# Side-chain replacements in a nanobody against a bacterial nucleotidyltransferase domain

The site on this bacterial nucleotidyltransferase domain-containing protein posed a mixed chemical problem. Aromatic and aliphatic side chains, which favor burial, lay beside acidic groups and exposed backbone, which need polar partners once water is displaced. The binder, a nanobody (VHH), had to accommodate both. All complexes described here were modelled, and every binding outcome was predicted from them rather than measured.

Target sequence: MAFQLEKITALAELYGTTRLYLFGSALDNPDEARDIDLACDGISGWKLYELAARLENELNIPFDVVPLSPPNKFTRLIEQRGRRLL

Starting nanobody: QVQLQESGGGLVQAGGSLRLSCAASGRTFSIKAMGWFRQAPGKEREFVATVNAKFDIIVYADFVKGRFTLSRDNAKNMVYLQMNSLKPEDTAVYYCGAYVRRYIGGIIKSGIYWGQGTQVTVSS

The predicted pose of the binder on its target:
Amino acid sequence: MAFQLEKITALAELYGTTRLYLFGSALDNPDEARDIDLACDGISGWKLYELAARLENELNIPFDVVPLSPPNKFTRLIEQRGRRLL
Amino acid sequence: QVQLQESGGGLVQAGGSLRLSCAASGRTFSIKAMGWFRQAPGKEREFVATVNAKFDIIVYADFVKGRFTLSRDNAKNMVYLQMNSLKPEDTAVYYCGAYVRRYIGGIIKSGIYWGQGTQVTVSS
Repeated sequence: MAFQLEKITALAELYGTTRLYLFGSALDNPDEARDIDLACDGISGWKLYELAARLENELNIPFDVVPLSPPNKFTRLIEQRGRRLL
Repeated sequence: QVQLQESGGGLVQAGGSLRLSCAASGRTFSIKAMGWFRQAPGKEREFVATVNAKFDIIVYADFVKGRFTLSRDNAKNMVYLQMNSLKPEDTAVYYCGAYVRRYIGGIIKSGIYWGQGTQVTVSS
């Protein structure tokens, strides 16, 4: 999983991501997780989902991505409890 | 393999409302996000609103400013755009888009699919 985090971060930076958090089951049980949940800032609208599709195609792993902006209760929990990758 | 069909466009006076619909159909697909885009003559296609399927998070483009509301019906793979307080500058072809995850031989092939678009014309 560690080498995949480096590639995930690199692709996210290429798309313009300024903050990146890992959350959900991949954070708690990385060896058991079947998908990767990411929260991103610095990219918006549809570009967020273009990144998700690129990650899925490159790594052959399911991804789910959410925006960090605008901030809300859910994004604040991710910022408090998630793992910052970028 | 995934087909998107827009409906609900038309001609309306400034200040009026329209409701756009988009239906996704096809076999064996997982829709991860859906959204609306628009393209005016001579301009690039621009994002209007999107919804994330897993977390139900909706994002609007800045120009929307509360005038449009995106909603969806998960059971029918439908997304809607309620457009209120329409302005002449909202005149465009509105496209439905979907981010879809597929598996082909155990390999993920995710991509973006587009509808054919529906014309919205807002007169002064």

Residues were numbered sequentially along each chain, not by an antibody scheme. In the starting model, the nanobody's CDR2 loop met target Asp35, Asp37 and Asp64 and a hydrophobic patch formed by Phe23, Val66 and Phe74. CDR3 lay along the target helix bearing Glu56, while CDR1 and the framework approached target Trp46 and Tyr49. Each trial was made on the working design, meaning the best so far, and compared with it.

Trial 1. Ile57Val in CDR2 left computed binding about the same. Isoleucine had rested against target Val66, Pro67 and Phe74, whereas valine, shorter by one carbon, reached only Pro67. The extra nonpolar contact apparently contributed little, and the starting sequence remained the working design.

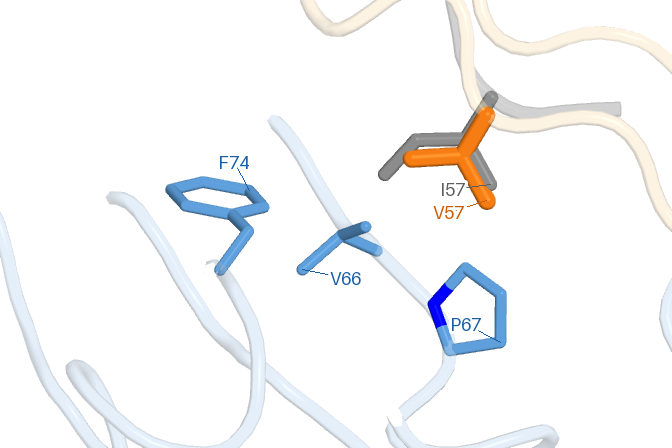
Ile57Val, with the old side chain in gray, the new one in orange, and target Val66, Pro67 and Phe74 in blue. Here and below, any dashes link polar atoms that lie close in one sampled model; some don't hold up in repeat predictions, and the text doesn't count them.

Trial 2. With Phe55Ile in CDR2, computed binding went down. The phenyl ring had spanned target Phe23, Val66 and Phe74. Isoleucine fell short of Phe23, and binder Ile57 also lost touch with Phe74, while the salt bridge to target Asp64 passed from binder Lys32 to Arg101. A broad ring probably covered this patch better than a branched aliphatic group, so Phe55 stayed.

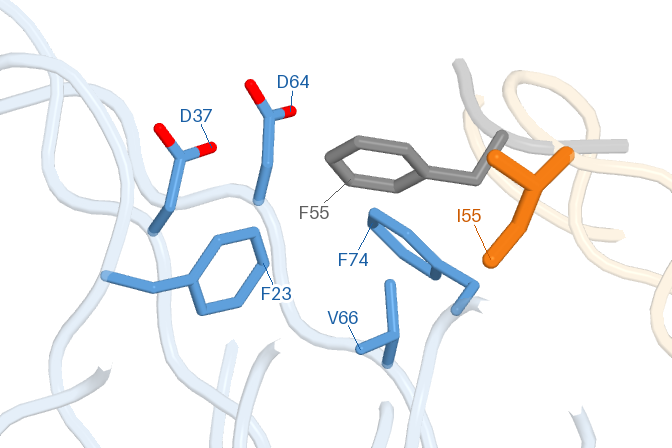
Phe55Ile among target Phe23, Asp37, Asp64, Val66 and Phe74.

Trial 3. Computed binding went up with Ile57Arg in CDR2. Arginine kept isoleucine's contact with target Pro67 and traded those with Val66 and Phe74 for hydrogen bonds to the backbone of Pro67 and Pro70. Elsewhere, binder Trp36 gained a backbone hydrogen bond to target Trp46, although binder Phe37 lost contact with that residue. Arginine's nonpolar stem and hydrogen-donating tip plausibly suited a stretch offering both proline rings and backbone carbonyls. The replacement entered the working design.

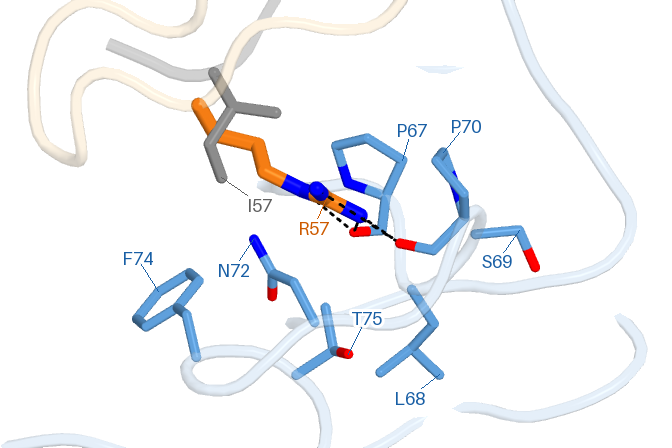
Ile57Arg beside target Pro67, Leu68, Ser69, Pro70 and Phe74.

Trial 4. Gly35Met in CDR1 and Arg101Asp in CDR3 together sent computed binding down. Methionine lay against target Trp46 and Tyr49, where glycine had only grazed Trp46. Arg101 had formed a salt bridge with target Glu56, touched Pro62 and hydrogen-bonded to the Phe63 backbone. Aspartate gave these up and placed a negative charge near Glu56. Repulsion was a likely cost, but its effect could not be separated from that of methionine. Neither replacement was kept.

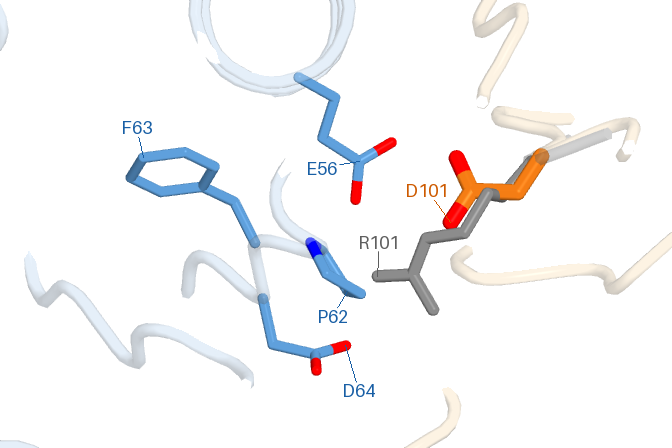
Arg101Asp with target Glu56, Pro62, Phe63 and Asp64.

Trial 5. After Thr50Ile and Arg57Phe, both in CDR2, computed binding held roughly steady. Isoleucine touched target Trp46 and Tyr49, as threonine had. Phenylalanine lost arginine's hydrogen bonds to the target backbone and leaned on Val66 and Pro67, while binder Asn52 gained a hydrogen bond to target Tyr49. Other contacts could apparently make up for arginine's bonds, though the paired change obscured which replacement compensated. The working design retained Thr50 and Arg57.

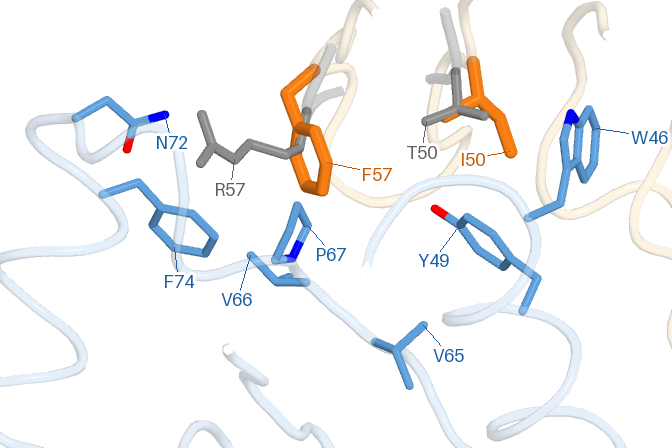
Thr50Ile and Arg57Phe with target Trp46, Tyr49, Val66 and Pro67.

Trial 6. Ile107Val in CDR3 made no appreciable difference to computed binding. Both side chains merely brushed target Asn60, so trimming one probably removed little from the interface. A salt bridge appeared between binder Arg101 and target Asp64 without evident benefit, and Ile107 stayed.

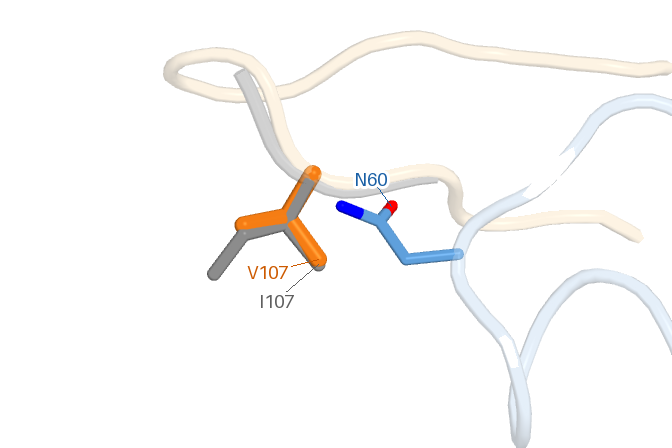
Ile107Val near target Asn60.

Trial 7. When the binder received Ala33Val in CDR1 and Ala53Leu in CDR2, computed binding went up. Valine sat against target Tyr49 as alanine had, and binder position 53 made no lasting target contact in either form. Binder Phe47 now reached target Trp46, and binder Tyr99 gained hydrogen bonds to the backbone of target Ala52 and Ala53, although binder Lys32 lost its salt bridge to target Asp64. Fuller packing or a subtle reseating of the loops might have helped, but neither replacement could be credited alone. Both were carried forward.

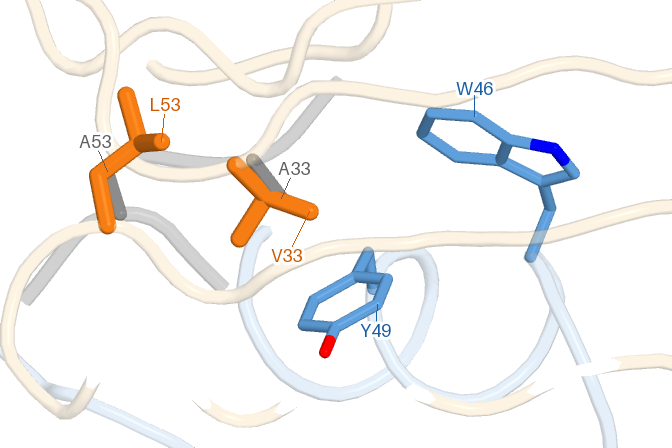
Binder Ala33Val and Ala53Leu with target Trp46 and Tyr49.

Trial 8. Ile107Val was repeated on the updated working design, and computed binding again stayed about level. Isoleucine and valine each only skimmed target Asn60, supporting the view that this CDR3 side chain was peripheral. Valine was not adopted.

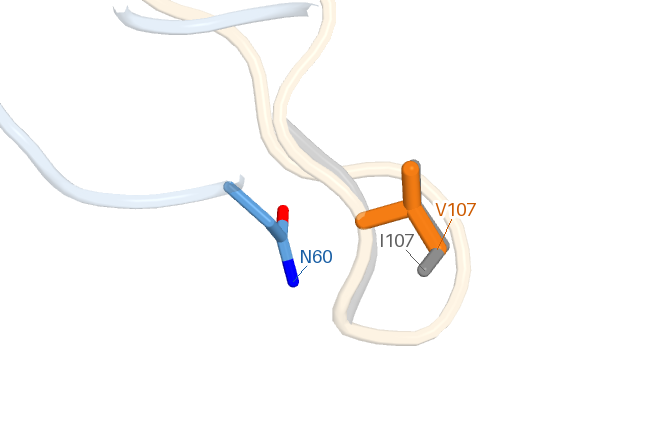
Ile107Val alongside target Asn60.

Trial 9. Computed binding was essentially unchanged by Gly111Leu in CDR3. Glycine had made glancing contact with target Ala53, and leucine found no consistent partner, so its added surface probably went unused. A backbone hydrogen bond from binder Gly106 to target Asn60 disappeared at no clear cost. Gly111 remained.

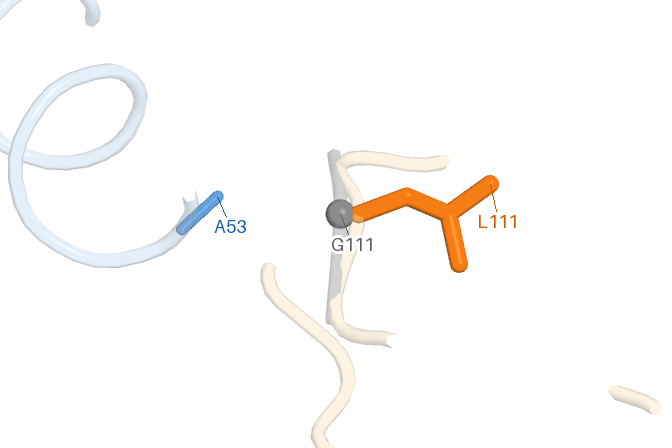
Gly111Leu near target Ala53.

Trial 10. Ser110Gln in CDR3 drove computed binding sharply down. Like serine, glutamine touched and hydrogen-bonded to target Glu56, but the backbone hydrogen bond to target Asn57 was lost. Binder Tyr99 and Arg101 also lost their close fit against Glu56, as did binder Phe47 against target Trp46. The longer side chain may have pushed CDR3 away from the helix, keeping its own polar contact at the expense of its neighbors. Ser110 was retained.

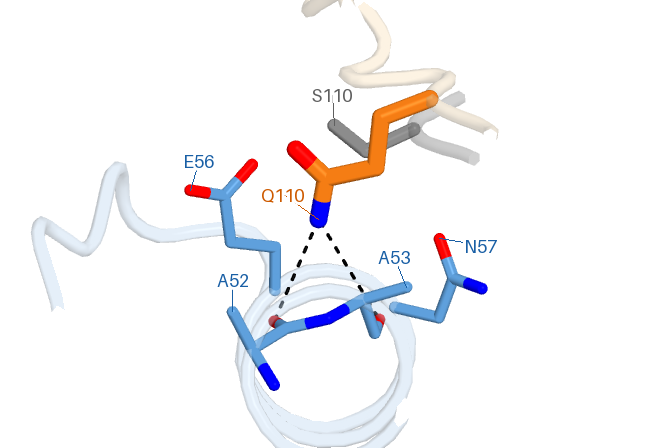
Ser110Gln with target Ala52, Ala53, Glu56 and Asn57.

Trial 11. With Ile108Trp in CDR3, computed binding went down. Isoleucine had nestled among target Glu56, Asn60, Ile61 and Pro62, making a backbone hydrogen bond to Asn60. Tryptophan managed only marginal contact with target Asn57. Binder Arg101 also lost its bonds to target Phe63 and Asp64, which binder Lys32 took over. The rigid indole was probably too large for the space isoleucine had occupied, and it was discarded.

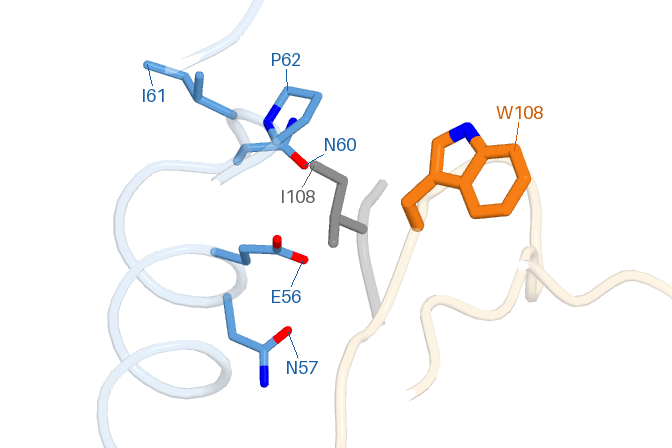
Ile108Trp with target Glu56, Asn57, Asn60, Ile61 and Pro62.

Trial 12. Phe55Trp in CDR2 left computed binding about where it had been. Tryptophan preserved phenylalanine's contacts with target Phe23, Asp37, Val66 and Phe74 and added a hydrogen bond to Asp37. This patch accepted a larger ring, but the new bond perhaps only repaid the cost of stripping water from its partners. The working design kept Phe55.

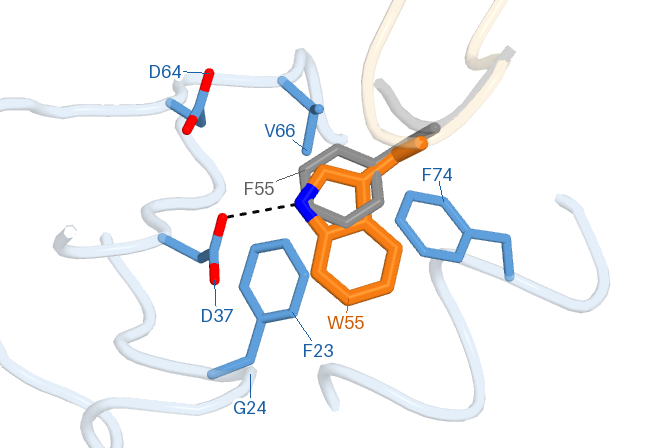
Phe55Trp among target Phe23, Asp37, Val66 and Phe74.

Trial 13. Following Arg102Gln in CDR3, computed binding scarcely moved. Neither residue engaged the target persistently, and the backbone bond between binder Gly106 and target Asn60 again seemed dispensable. A positive charge without a partner apparently offered little, even at a site rich in acids. The replacement was not kept.

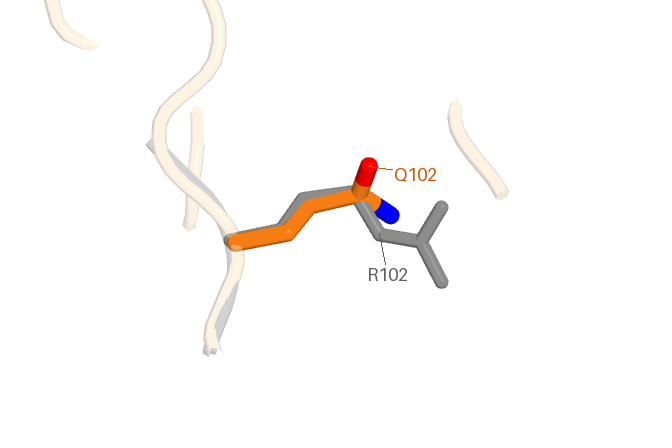
Arg102Gln, with no target residue close enough to be drawn.

Trial 14. Computed binding went far down with Gly35Ala in CDR1. Alanine pressed against target Trp46, which glycine had hardly touched. However, binder Trp36 lost its backbone hydrogen bond to Trp46, binder Phe47 lost contact with the same residue, and binder Thr50 parted from target Tyr49. Glycine probably left room for the target's indole to settle against the nanobody, so that even a methyl group interfered. Gly35 stayed.

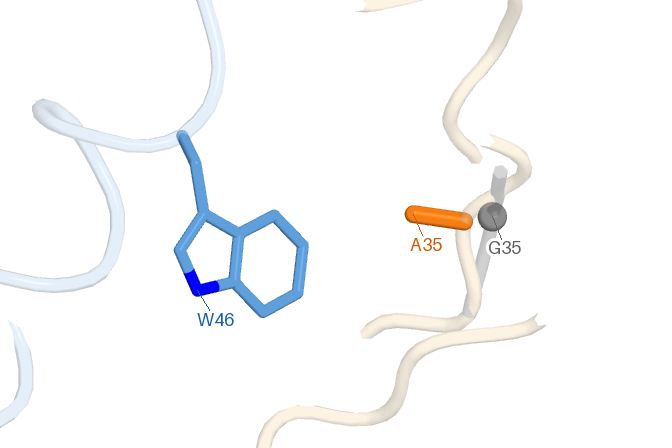
Gly35Ala beside target Trp46.

Trial 15. Val33Asp in CDR1, combined with Lys54Arg in CDR2, brought computed binding down. Aspartate still touched target Tyr49. Arginine preserved lysine's salt bridges to target Asp35, Asp37 and Asp64, but not its snug contact with Asp64. Binder Trp36, Phe47 and Thr50 all lost their interactions with target Trp46. Burying a carboxylate beside an aromatic ring was a plausible penalty, though the bulkier arginine might also have contributed. Both replacements were dropped.

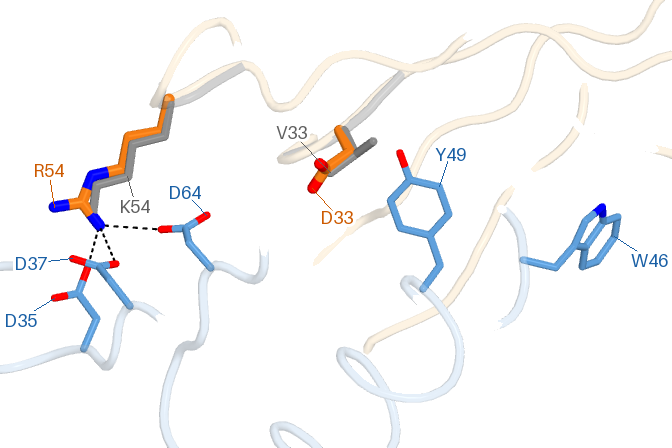
Val33Asp and Lys54Arg with target Asp35, Asp37, Trp46, Tyr49 and Asp64.

Trial 16. Gly97Met and Tyr99Glu, both in CDR3, produced no clear change in computed binding. Methionine reached target Tyr49, where glycine had only brushed Trp46. Glutamate kept tyrosine's contact with Tyr49 but lost its interactions with target Ala52, Ala53 and Glu56, and brought a like charge near Glu56. Binder Lys32 formed a salt bridge to Glu56, while binder Trp36 and Phe47 lost their hold on target Trp46. The contacts did not readily explain why these losses cost so little. Neither replacement was adopted.

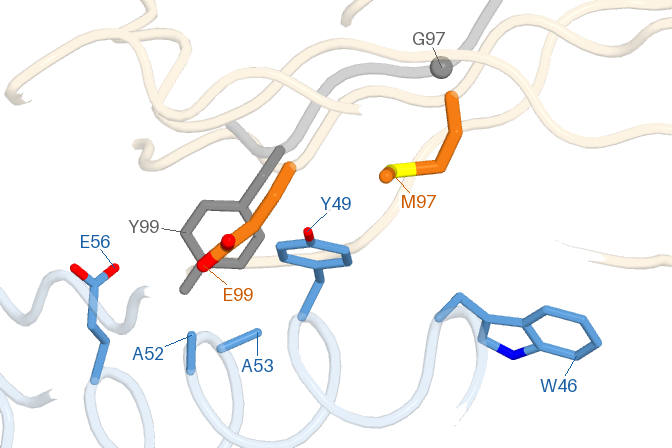
Gly97Met and Tyr99Glu with target Trp46, Tyr49, Ala52, Ala53 and Glu56.

Trial 17. With Phe55Tyr in CDR2 and Arg101His in CDR3, computed binding went down. Tyrosine retained phenylalanine's contacts and added a hydrogen bond to target Asp37. Histidine, shorter than arginine and usually neutral, touched only target Pro62, losing the salt bridges to Glu56 and Asp64 and the bond to the Phe63 backbone. Those losses were the likelier cause, although neither replacement was tested alone. The working design was left unchanged.

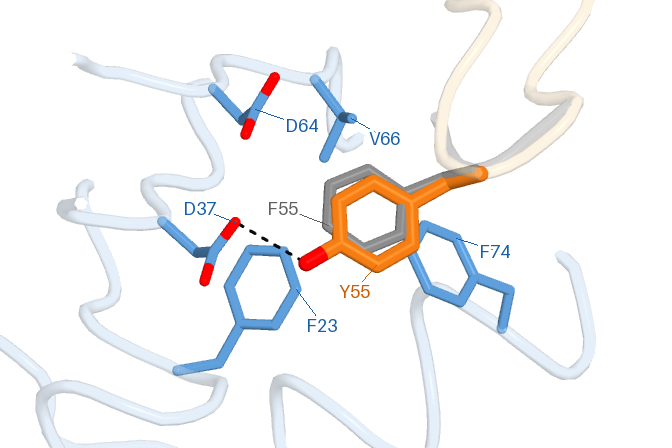
Phe55Tyr among target Phe23, Asp37, Asp64, Val66 and Phe74.

The best design overall was the one from trial 7, carrying Ala33Val, Ala53Leu and Ile57Arg. Its computed binding was far above that of the starting nanobody, and its interface was predicted with confidence.

Final nanobody: QVQLQESGGGLVQAGGSLRLSCAASGRTFSIKVMGWFRQAPGKEREFVATVNLKFDRIVYADFVKGRFTLSRDNAKNMVYLQMNSLKPEDTAVYYCGAYVRRYIGGIIKSGIYWGQGTQVTVSS

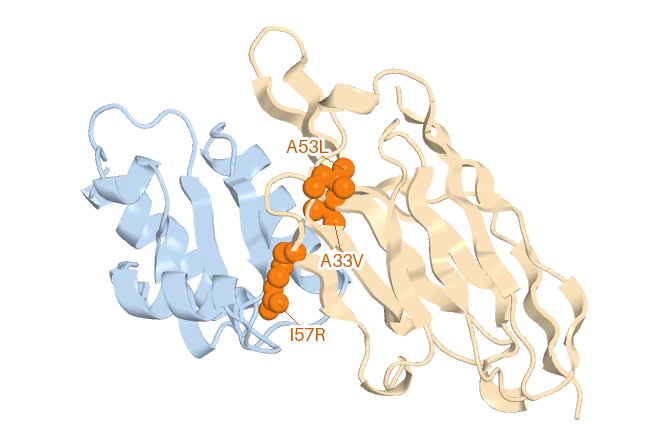
The whole final complex, with the target in pale blue, the binder in pale orange, and the Ala33Val, Ala53Leu and Ile57Arg side chains as orange spheres.

Against this target, the predictions favored positive side chains placed directly at the acids. Binder Lys54 met target Asp35, Asp37 and Asp64, while binder Arg101 linked target Glu56 and Asp64. Both designs that replaced Arg101 fared worse, although each carried a second change. At the target's Phe23, Val66 and Phe74 patch, the models preferred an aromatic residue at binder position 55, with phenylalanine and tryptophan about equal. At binder position 57, they favored arginine, which reached the target backbone at Pro67 and Pro70, over isoleucine, though phenylalanine paired with Ile50 did about as well. Binder Val33 and Leu53 were favored as a pair.

The predictions also favored a close fit: glycine at binder position 35 beside target Trp46, a small polar serine at 110 against target Glu56, and a branched aliphatic isoleucine at 108 beside target Ile61 and Pro62. Added bulk at these positions was the main thing to avoid, especially at 35 and 110, and an acid at binder position 33 was suspect. The replacements tried at peripheral binder positions 102, 107 and 111 offered no computed gain.